User: The target is a (2Fe-2S)-binding protein from a Clostridia bacterium.

Target sequence: MLGKAVPNETVANLVKMNKSPINECKDYTICLNSKCKVAYFSEEDMLLTKDIKVPIWYKDDATEKYACYCNRVTIDEVKNATIENNVKNLKELMNYTNVMKNGQCKKNHPFGKCCSTELNKLIEKYKN

Starting nanobody, numbered sequentially: QVQLVESGGGSVQAGGSLRLSCAASGRISSDMILAWFRQAPGKERENVAVIIVPAGFIYYAESVKGRFTISRDNAKNTVYLQMNSLKPEDTAVYYCAATDLGRIRPRDEGNYDYWGQGTQVTVSS

The two are predicted to dock like this:
């Protein structure tokens, strides 16, 4: 199984093709396979990456790779800020980037959850 | 183009098992949805199971959950339906179906482009 449960609110907000509610009676799963064109699926619905308003950062077809979706801060911006400013933690990263500001992660992030975990991973990867 | 041929149907006593096979001639791509449907006498055709190949995700109808297993052998270009603990109400013609990946409702029969001829399963009491 290559998926993770996501809130229906997340899927409903991120679908390009209409503003109508997604099937509220079914749980959605995001596909974690980077080579797979499927974004979200349920028993009754399947949505492709091309049907979604934002690129999903780990997918091969992603046009942009965001680390923070609410403010569209890219992974490269986080990497550069961390290296150039000797950032050691998320609080310091917030001084140099717009990460974690005005959080609406249930609506904006493909997993429907806070981006702090992924941001901390990026800081650990690139800090001195 | 994909041609589908079902096999493995037959008659069995209630409580028994059968394994249906669906051989594909032609390309089954990694971007396909594969399904089994069935049609009992006098009833509309209904979804039994779905496999979404690239995601590896599987759905079962509630009436068969826990008793039936859909699986795929990539090397043999074949889809299987293992049917255990069979009941008389499972009596139907079983159809294999396939379609390309898209924004579709994978349990709706109208979304499937390729169909087999069907294989009869009869479960006696």
């Amino acid at each position: 199984m290559l998926g993770k449960a996501v809130p229906n609110e997340t899927v409903a907000n991120l679908v390009k093709m209409n503003k109508s509610p997604i099937n509220e009676c079914k749980d959605y799963t995001i596909c974690l396979n980077s080579k797979c064109k499927v974004a979200y699926f349920s028993e009754e619905d399947m949505l492709l990456t091309k049907d979604i308003k934002v690129p999903i950062w780990y997918k091969d077809d992603a046009t942009e790779k965001y680390a923070c979706y609410c403010n569209r801060v890219t992974i490269d911006e986080v990497k550069n800020a961390t290296i150039e400013n000797n950032v050691k933690n998320l609080k310091e990263l917030m001084n140099y980037t717009n990460v974690m500001k005005n959080g609406q992660c249930k609506k904006n992030h493909p997993f429907g959850k806070c981006c702090s975990t992924e941001l901390n991973k990026l800081i650990e990867k690139y800090k001195n | 183009q994909v041609q589908l041929v079902e096999s493995g149907g037959g008659s069995v006593q209630a409580g028994g098992s059968l394994r249906l096979s669906c051989a594909a001639s032609g390309r089954i791509s990694s971007d396909m949805i594969l399904a089994w449907f069935r049609q009992a006498p006098g009833k509309e055709r209904e979804n039994v199971a779905v496999i979404i190949v690239p995601a590896g995700f599987i759905y079962y109808a509630e009436s068969v959950k826990g008793r039936f297993t859909i699986s795929r052998d990539n090397a043999k270009n074949t889809v299987y339906l293992q049917m255990n603990s069979l009941k008389p109400e499972d009596t139907a013609v079983y159809y294999c179906a396939a379609t390309d990946l898209g924004r579709i409702r994978p349990r709706d029969e109208g979304n499937y482009d390729y169909w087999g001829q069907g294989t009869q399963v009869t479960v006696s009491s």

Advisor: All structures here are computed, and every statement about binding is a prediction drawn from a modeled interface, not a measurement.

User: What does L to W at position 101, in the nanobody's CDR3, do?

Advisor: The variant is predicted to bind worse. Neither it nor the starting nanobody has a reliable placement on the target, so contacts cannot explain the cost of the bulkier side chain. The start remains the working design.

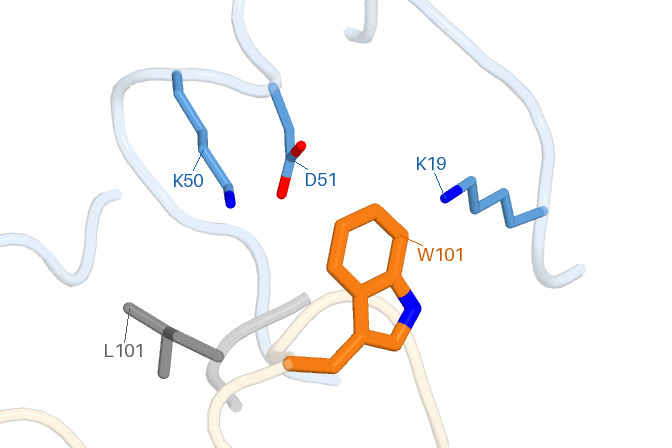
L to W at position 101 near target K19, K50 and D51, with the old side chain gray, the new one orange and target residues blue. Here and below, any dashes link polar atoms that lie close in one sampled model; a bond that most other predictions lack is treated as absent in the text.

User: What about I to V at position 104, also in CDR3?

Advisor: Predicted binding is about the same. Valine keeps the branched, hydrophobic character with one carbon fewer, and the docking stays uncertain. Isoleucine is retained.

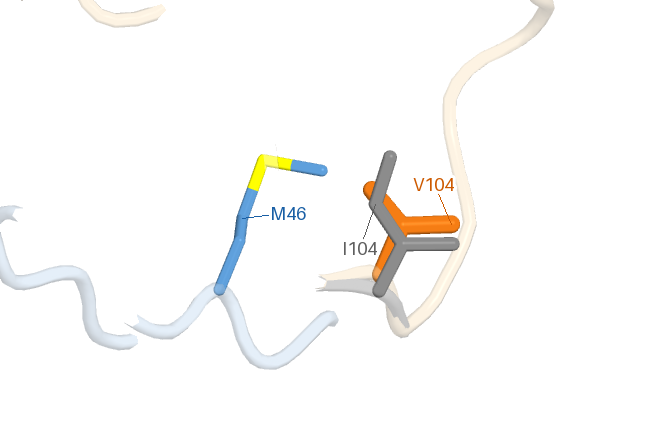
I to V at position 104, with target M46.

User: And R to Y at position 103, next door?

Advisor: This is predicted to bind worse. A flexible, positive side chain becomes a neutral aromatic one, but neither has dependable contacts to compare.

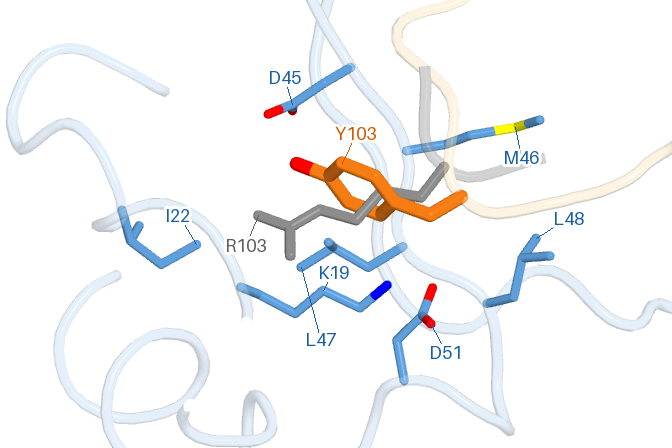
R to Y at position 103, with target D45, L47 and D51.

User: How does R to F at position 103 fare?

Advisor: It too is predicted to bind worse, with its placement unresolved. Both aromatic substitutions remove arginine's charge and reach, which may matter here, and R103 stays.

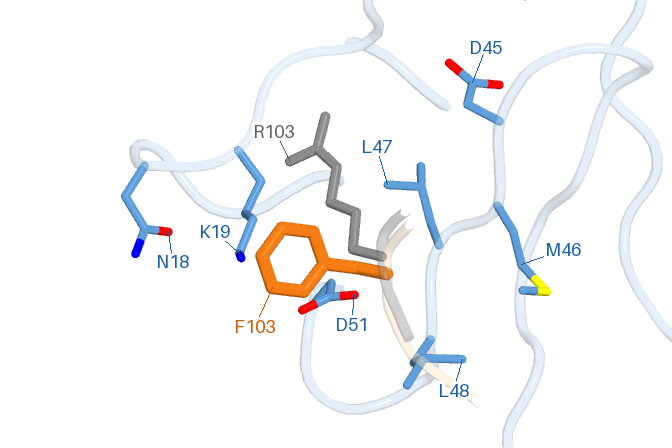
R to F at position 103, with target D45, L47 and D51.

User: In CDR2, what happens with F to R at position 57?

Advisor: The nanobody is predicted to bind worse. It trades a hydrophobic ring for a positive charge, though the model is too uncertain to tie this to a contact.

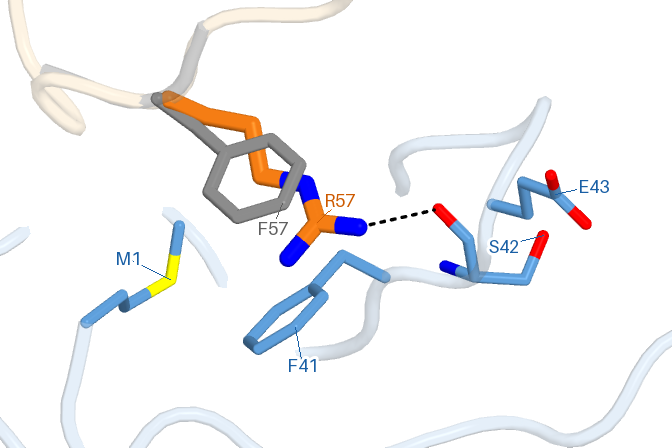
F to R at position 57, with target M1, F41 and E43.

User: And F to K at position 57?

Advisor: Lysine is also predicted to bind worse than phenylalanine. Like arginine, it is long and positive, and it yields no trustworthy docking.

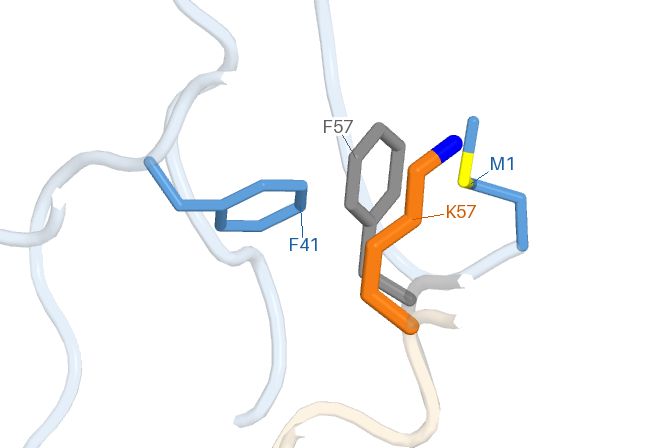
F to K at position 57, with target M1 and F41.

User: What about the opposite charge, F to D at position 57?

Advisor: Again the variant is predicted to bind worse, with no settled placement. Since either charge does poorly, losing the ring is a plausible common cause. The working design keeps F57.

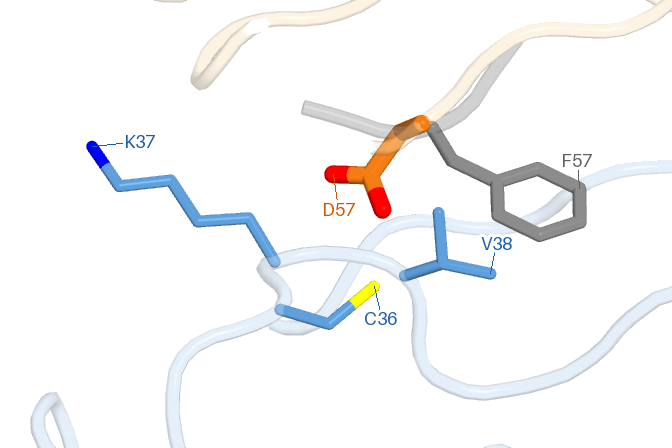
F to D at position 57, with target C36, K37 and V38.

User: Back in CDR3, what does R to Y at position 105 do?

Advisor: That substitution is predicted to bind worse and is dropped. It removes a positive charge, but there are no reliable contacts to show whether this is the reason.

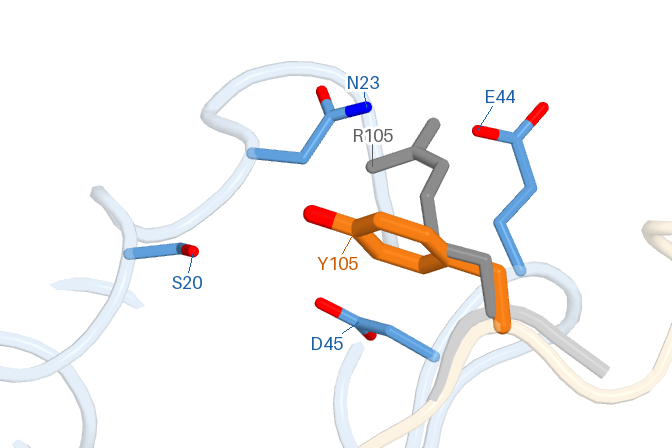
R to Y at position 105, with target E44 and D45.

User: How about G to D at position 102?

Advisor: The prediction is essentially unchanged. Adding a short acidic side chain to this CDR3 position leaves the docking unresolved, and glycine stays.

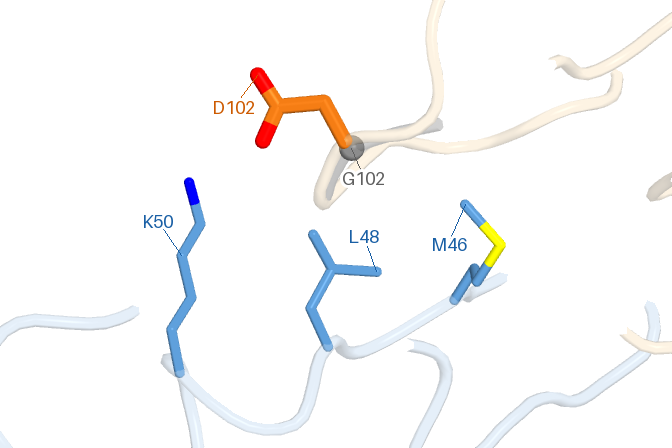
G to D at position 102, with target M46, L48 and K50.

User: And R to N at position 107, further along CDR3?

Advisor: Predicted binding holds about level, and the substitution is not kept. With neither version placed reliably, this says little about what arginine could do in a defined interface.

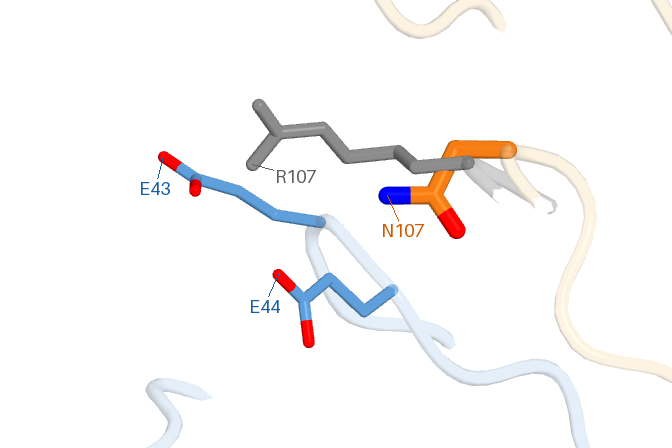
R to N at position 107, with target E43 and E44.

User: What comes of G to K at position 102?

Advisor: This variant is predicted to bind better and becomes the working design. The nanobody now has a credible placement, in which K102 just grazes target M46 and L48. Such light contact hardly explains the gain. Because aspartate makes no real difference, simply replacing glycine seems insufficient. Lysine's length or charge may help, as CDR3 lies against an acidic stretch of the target, E43 to D45.

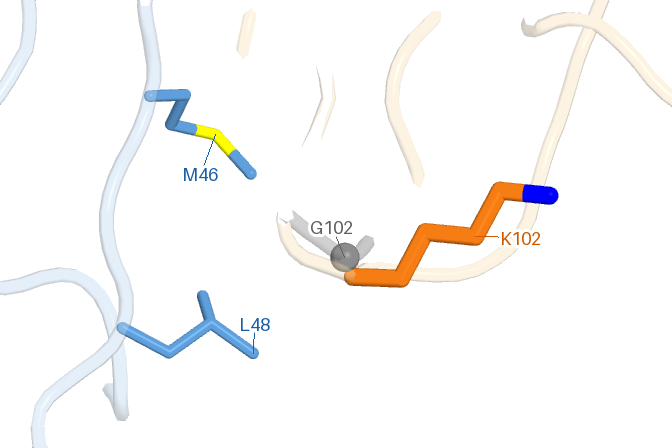
G to K at position 102, with target M46 and L48.

User: With K102 in place, what about R to W at position 107?

Advisor: It is predicted to bind far worse. In the working design, R107 rests against target E43 and forms salt bridges with E43 and E44. Tryptophan cannot pair with those charges, which probably explains why the model no longer places the nanobody reliably. R107 stays.

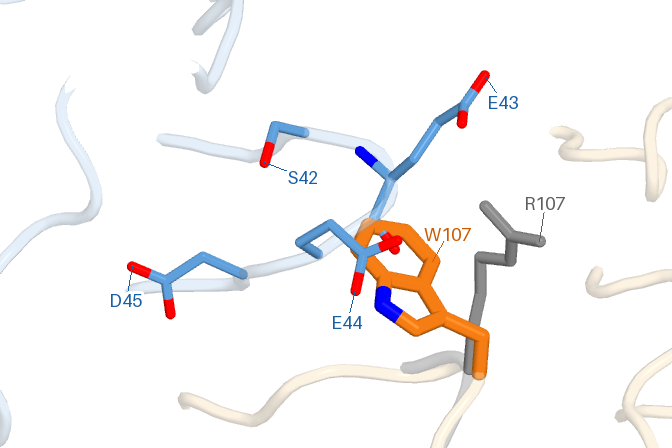
R to W at position 107, with target E43, E44 and D45.

User: And F to L at position 57?

Advisor: The leucine variant is predicted to bind worse and is set aside. F57 lies against target M1 and F41, whereas with leucine the docking becomes uncertain. Taken with the charged substitutions, this suggests that hydrophobicity alone is not enough and that the broad, flat ring suits this patch.

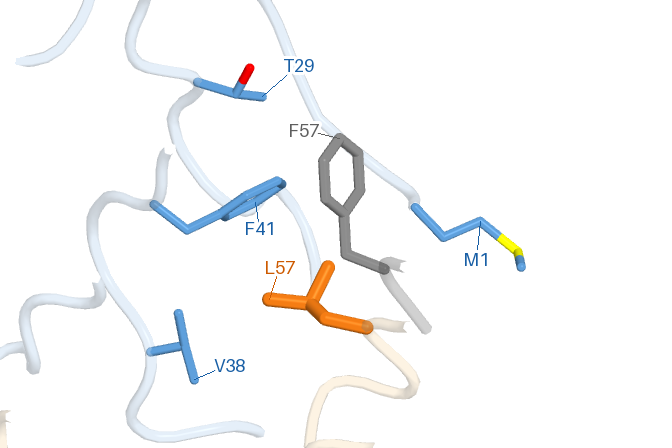
F to L at position 57, with target M1, V38 and F41.

User: What does I to M at position 104 do?

Advisor: Methionine is predicted to bind better, and it joins K102 in the working design. Isoleucine and methionine make the same backbone-to-backbone hydrogen bond with target M46. Elsewhere, the nanobody loses R103's salt bridge to D45, R107's salt bridge to E43 and P106's contact with E44, so the contacts do not explain the improvement. An unbranched side chain may let the loop settle more easily than isoleucine or valine does, but that is conjecture.

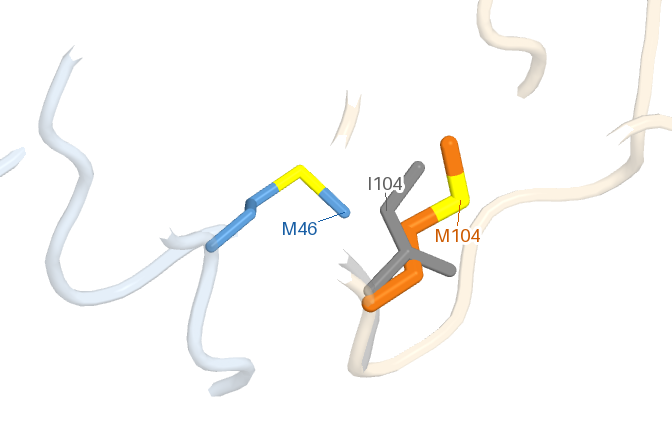
I to M at position 104, with target M46.

User: In CDR2, how does I to E at position 52 fare?

Advisor: The result is a variant predicted to bind far worse. I52 sits against target M46, a hydrophobic residue on a strand, and with glutamate there is no longer a dependable placement. Pressing a charge against this nonpolar surface is likely costly, so I52 is retained.

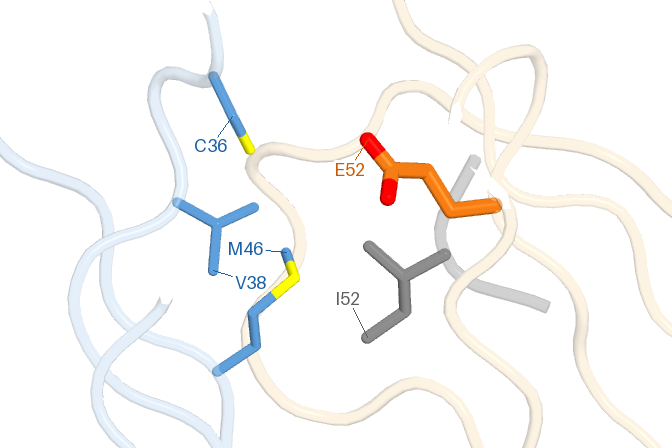
I to E at position 52, with target C36, V38 and M46.

User: What about P to I at position 106, in CDR3?

Advisor: This one is predicted to bind better and is carried into the working design. P106 contacts only target D45, while I106 lies along E43, E44 and D45 and makes a backbone-to-backbone hydrogen bond with E44. Proline has no backbone NH to donate, so replacing it plausibly lets the loop pair more closely with the target's main chain.

Other nanobody residues adjust too. R107 gains a hydrogen bond to the backbone of E43 and I52 reaches F41, while A55 loses touch with V38.

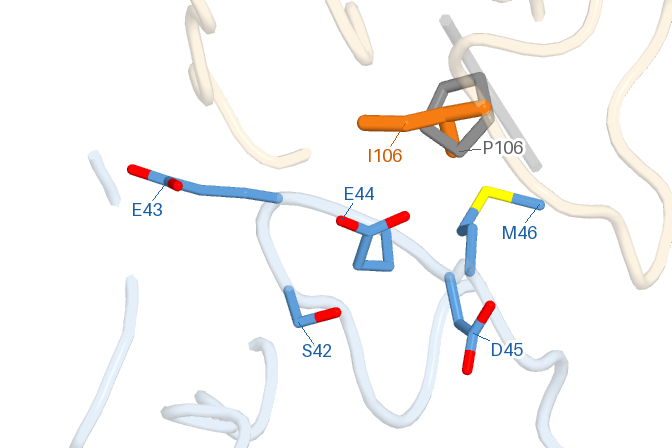
P to I at position 106, with target E43, E44 and D45.

User: On this working design, what does R to N at position 107 do?

Advisor: Here it is predicted to bind far worse, so arginine stays. R107 forms a salt bridge with target E44 and a hydrogen bond to the backbone of E43, but the shorter, neutral asparagine only brushes E44. In addition, R103 loses its hydrogen bond to the backbone of target K16, F57 leaves E43, and A55 shifts from F41 to V38.

The same substitution makes little difference in the starting nanobody, probably because that design has no well-defined interface to disrupt. A substitution's effect depends on the design around it.

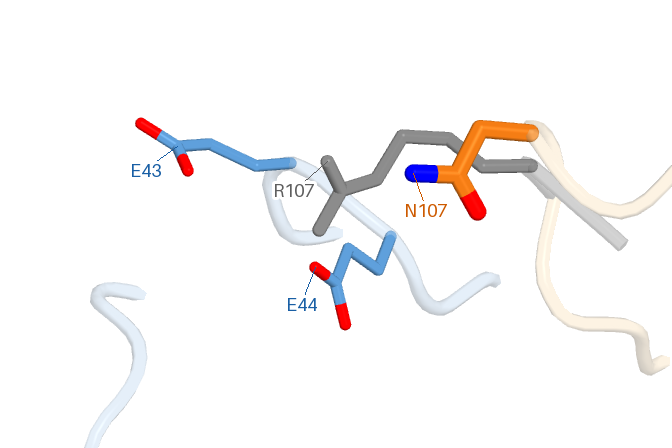
R to N at position 107 in the design carrying I106, with target E43 and E44.

User: Which design comes out best overall?

Advisor: It is the one combining G to K at position 102, I to M at position 104 and P to I at position 106. It is predicted to bind far better than the start, with moderate confidence in its modeled interface.

Final sequence: QVQLVESGGGSVQAGGSLRLSCAASGRISSDMILAWFRQAPGKERENVAVIIVPAGFIYYAESVKGRFTISRDNAKNTVYLQMNSLKPEDTAVYYCAATDLKRMRIRDEGNYDYWGQGTQVTVSS

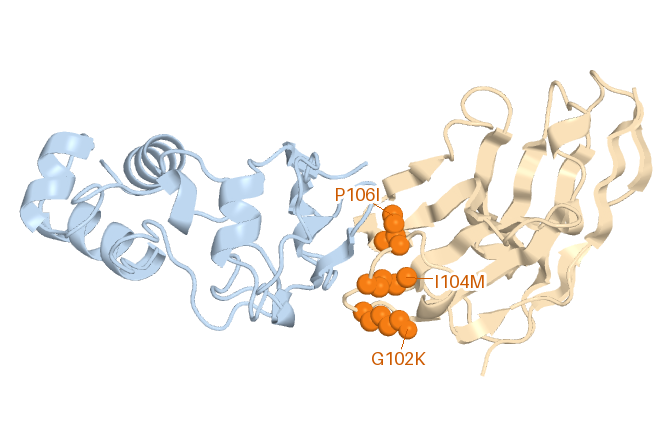
The whole final complex, with the target pale blue, the nanobody pale orange and the side chains that differ from the start as orange spheres.

User: What does this target want from a binder?

Advisor: The predictions favor nonpolar cover for the target's hydrophobic patch. Nanobody I33, I52 and L101 meet M46, while I52, A55 and F57 meet F41. Phenylalanine is preferred at 57, where it also reaches M1, and the modeled results argue against charge or leucine there, glutamate at 52 and tryptophan at 101.

They also favor a CDR3 that pairs with the target's backbone, with M104 bonding to M46 and I106, in place of proline, bonding to E44. Long, positive side chains suit this loop. R105 and R107 form salt bridges with target E44, and R103 reaches the K16 backbone while resting against L47 and D51. Lysine is favored at 102 despite having no substantial contact of its own. The predictions discourage aromatic replacements for these arginines and, once the interface is established, a short neutral residue such as asparagine at 107.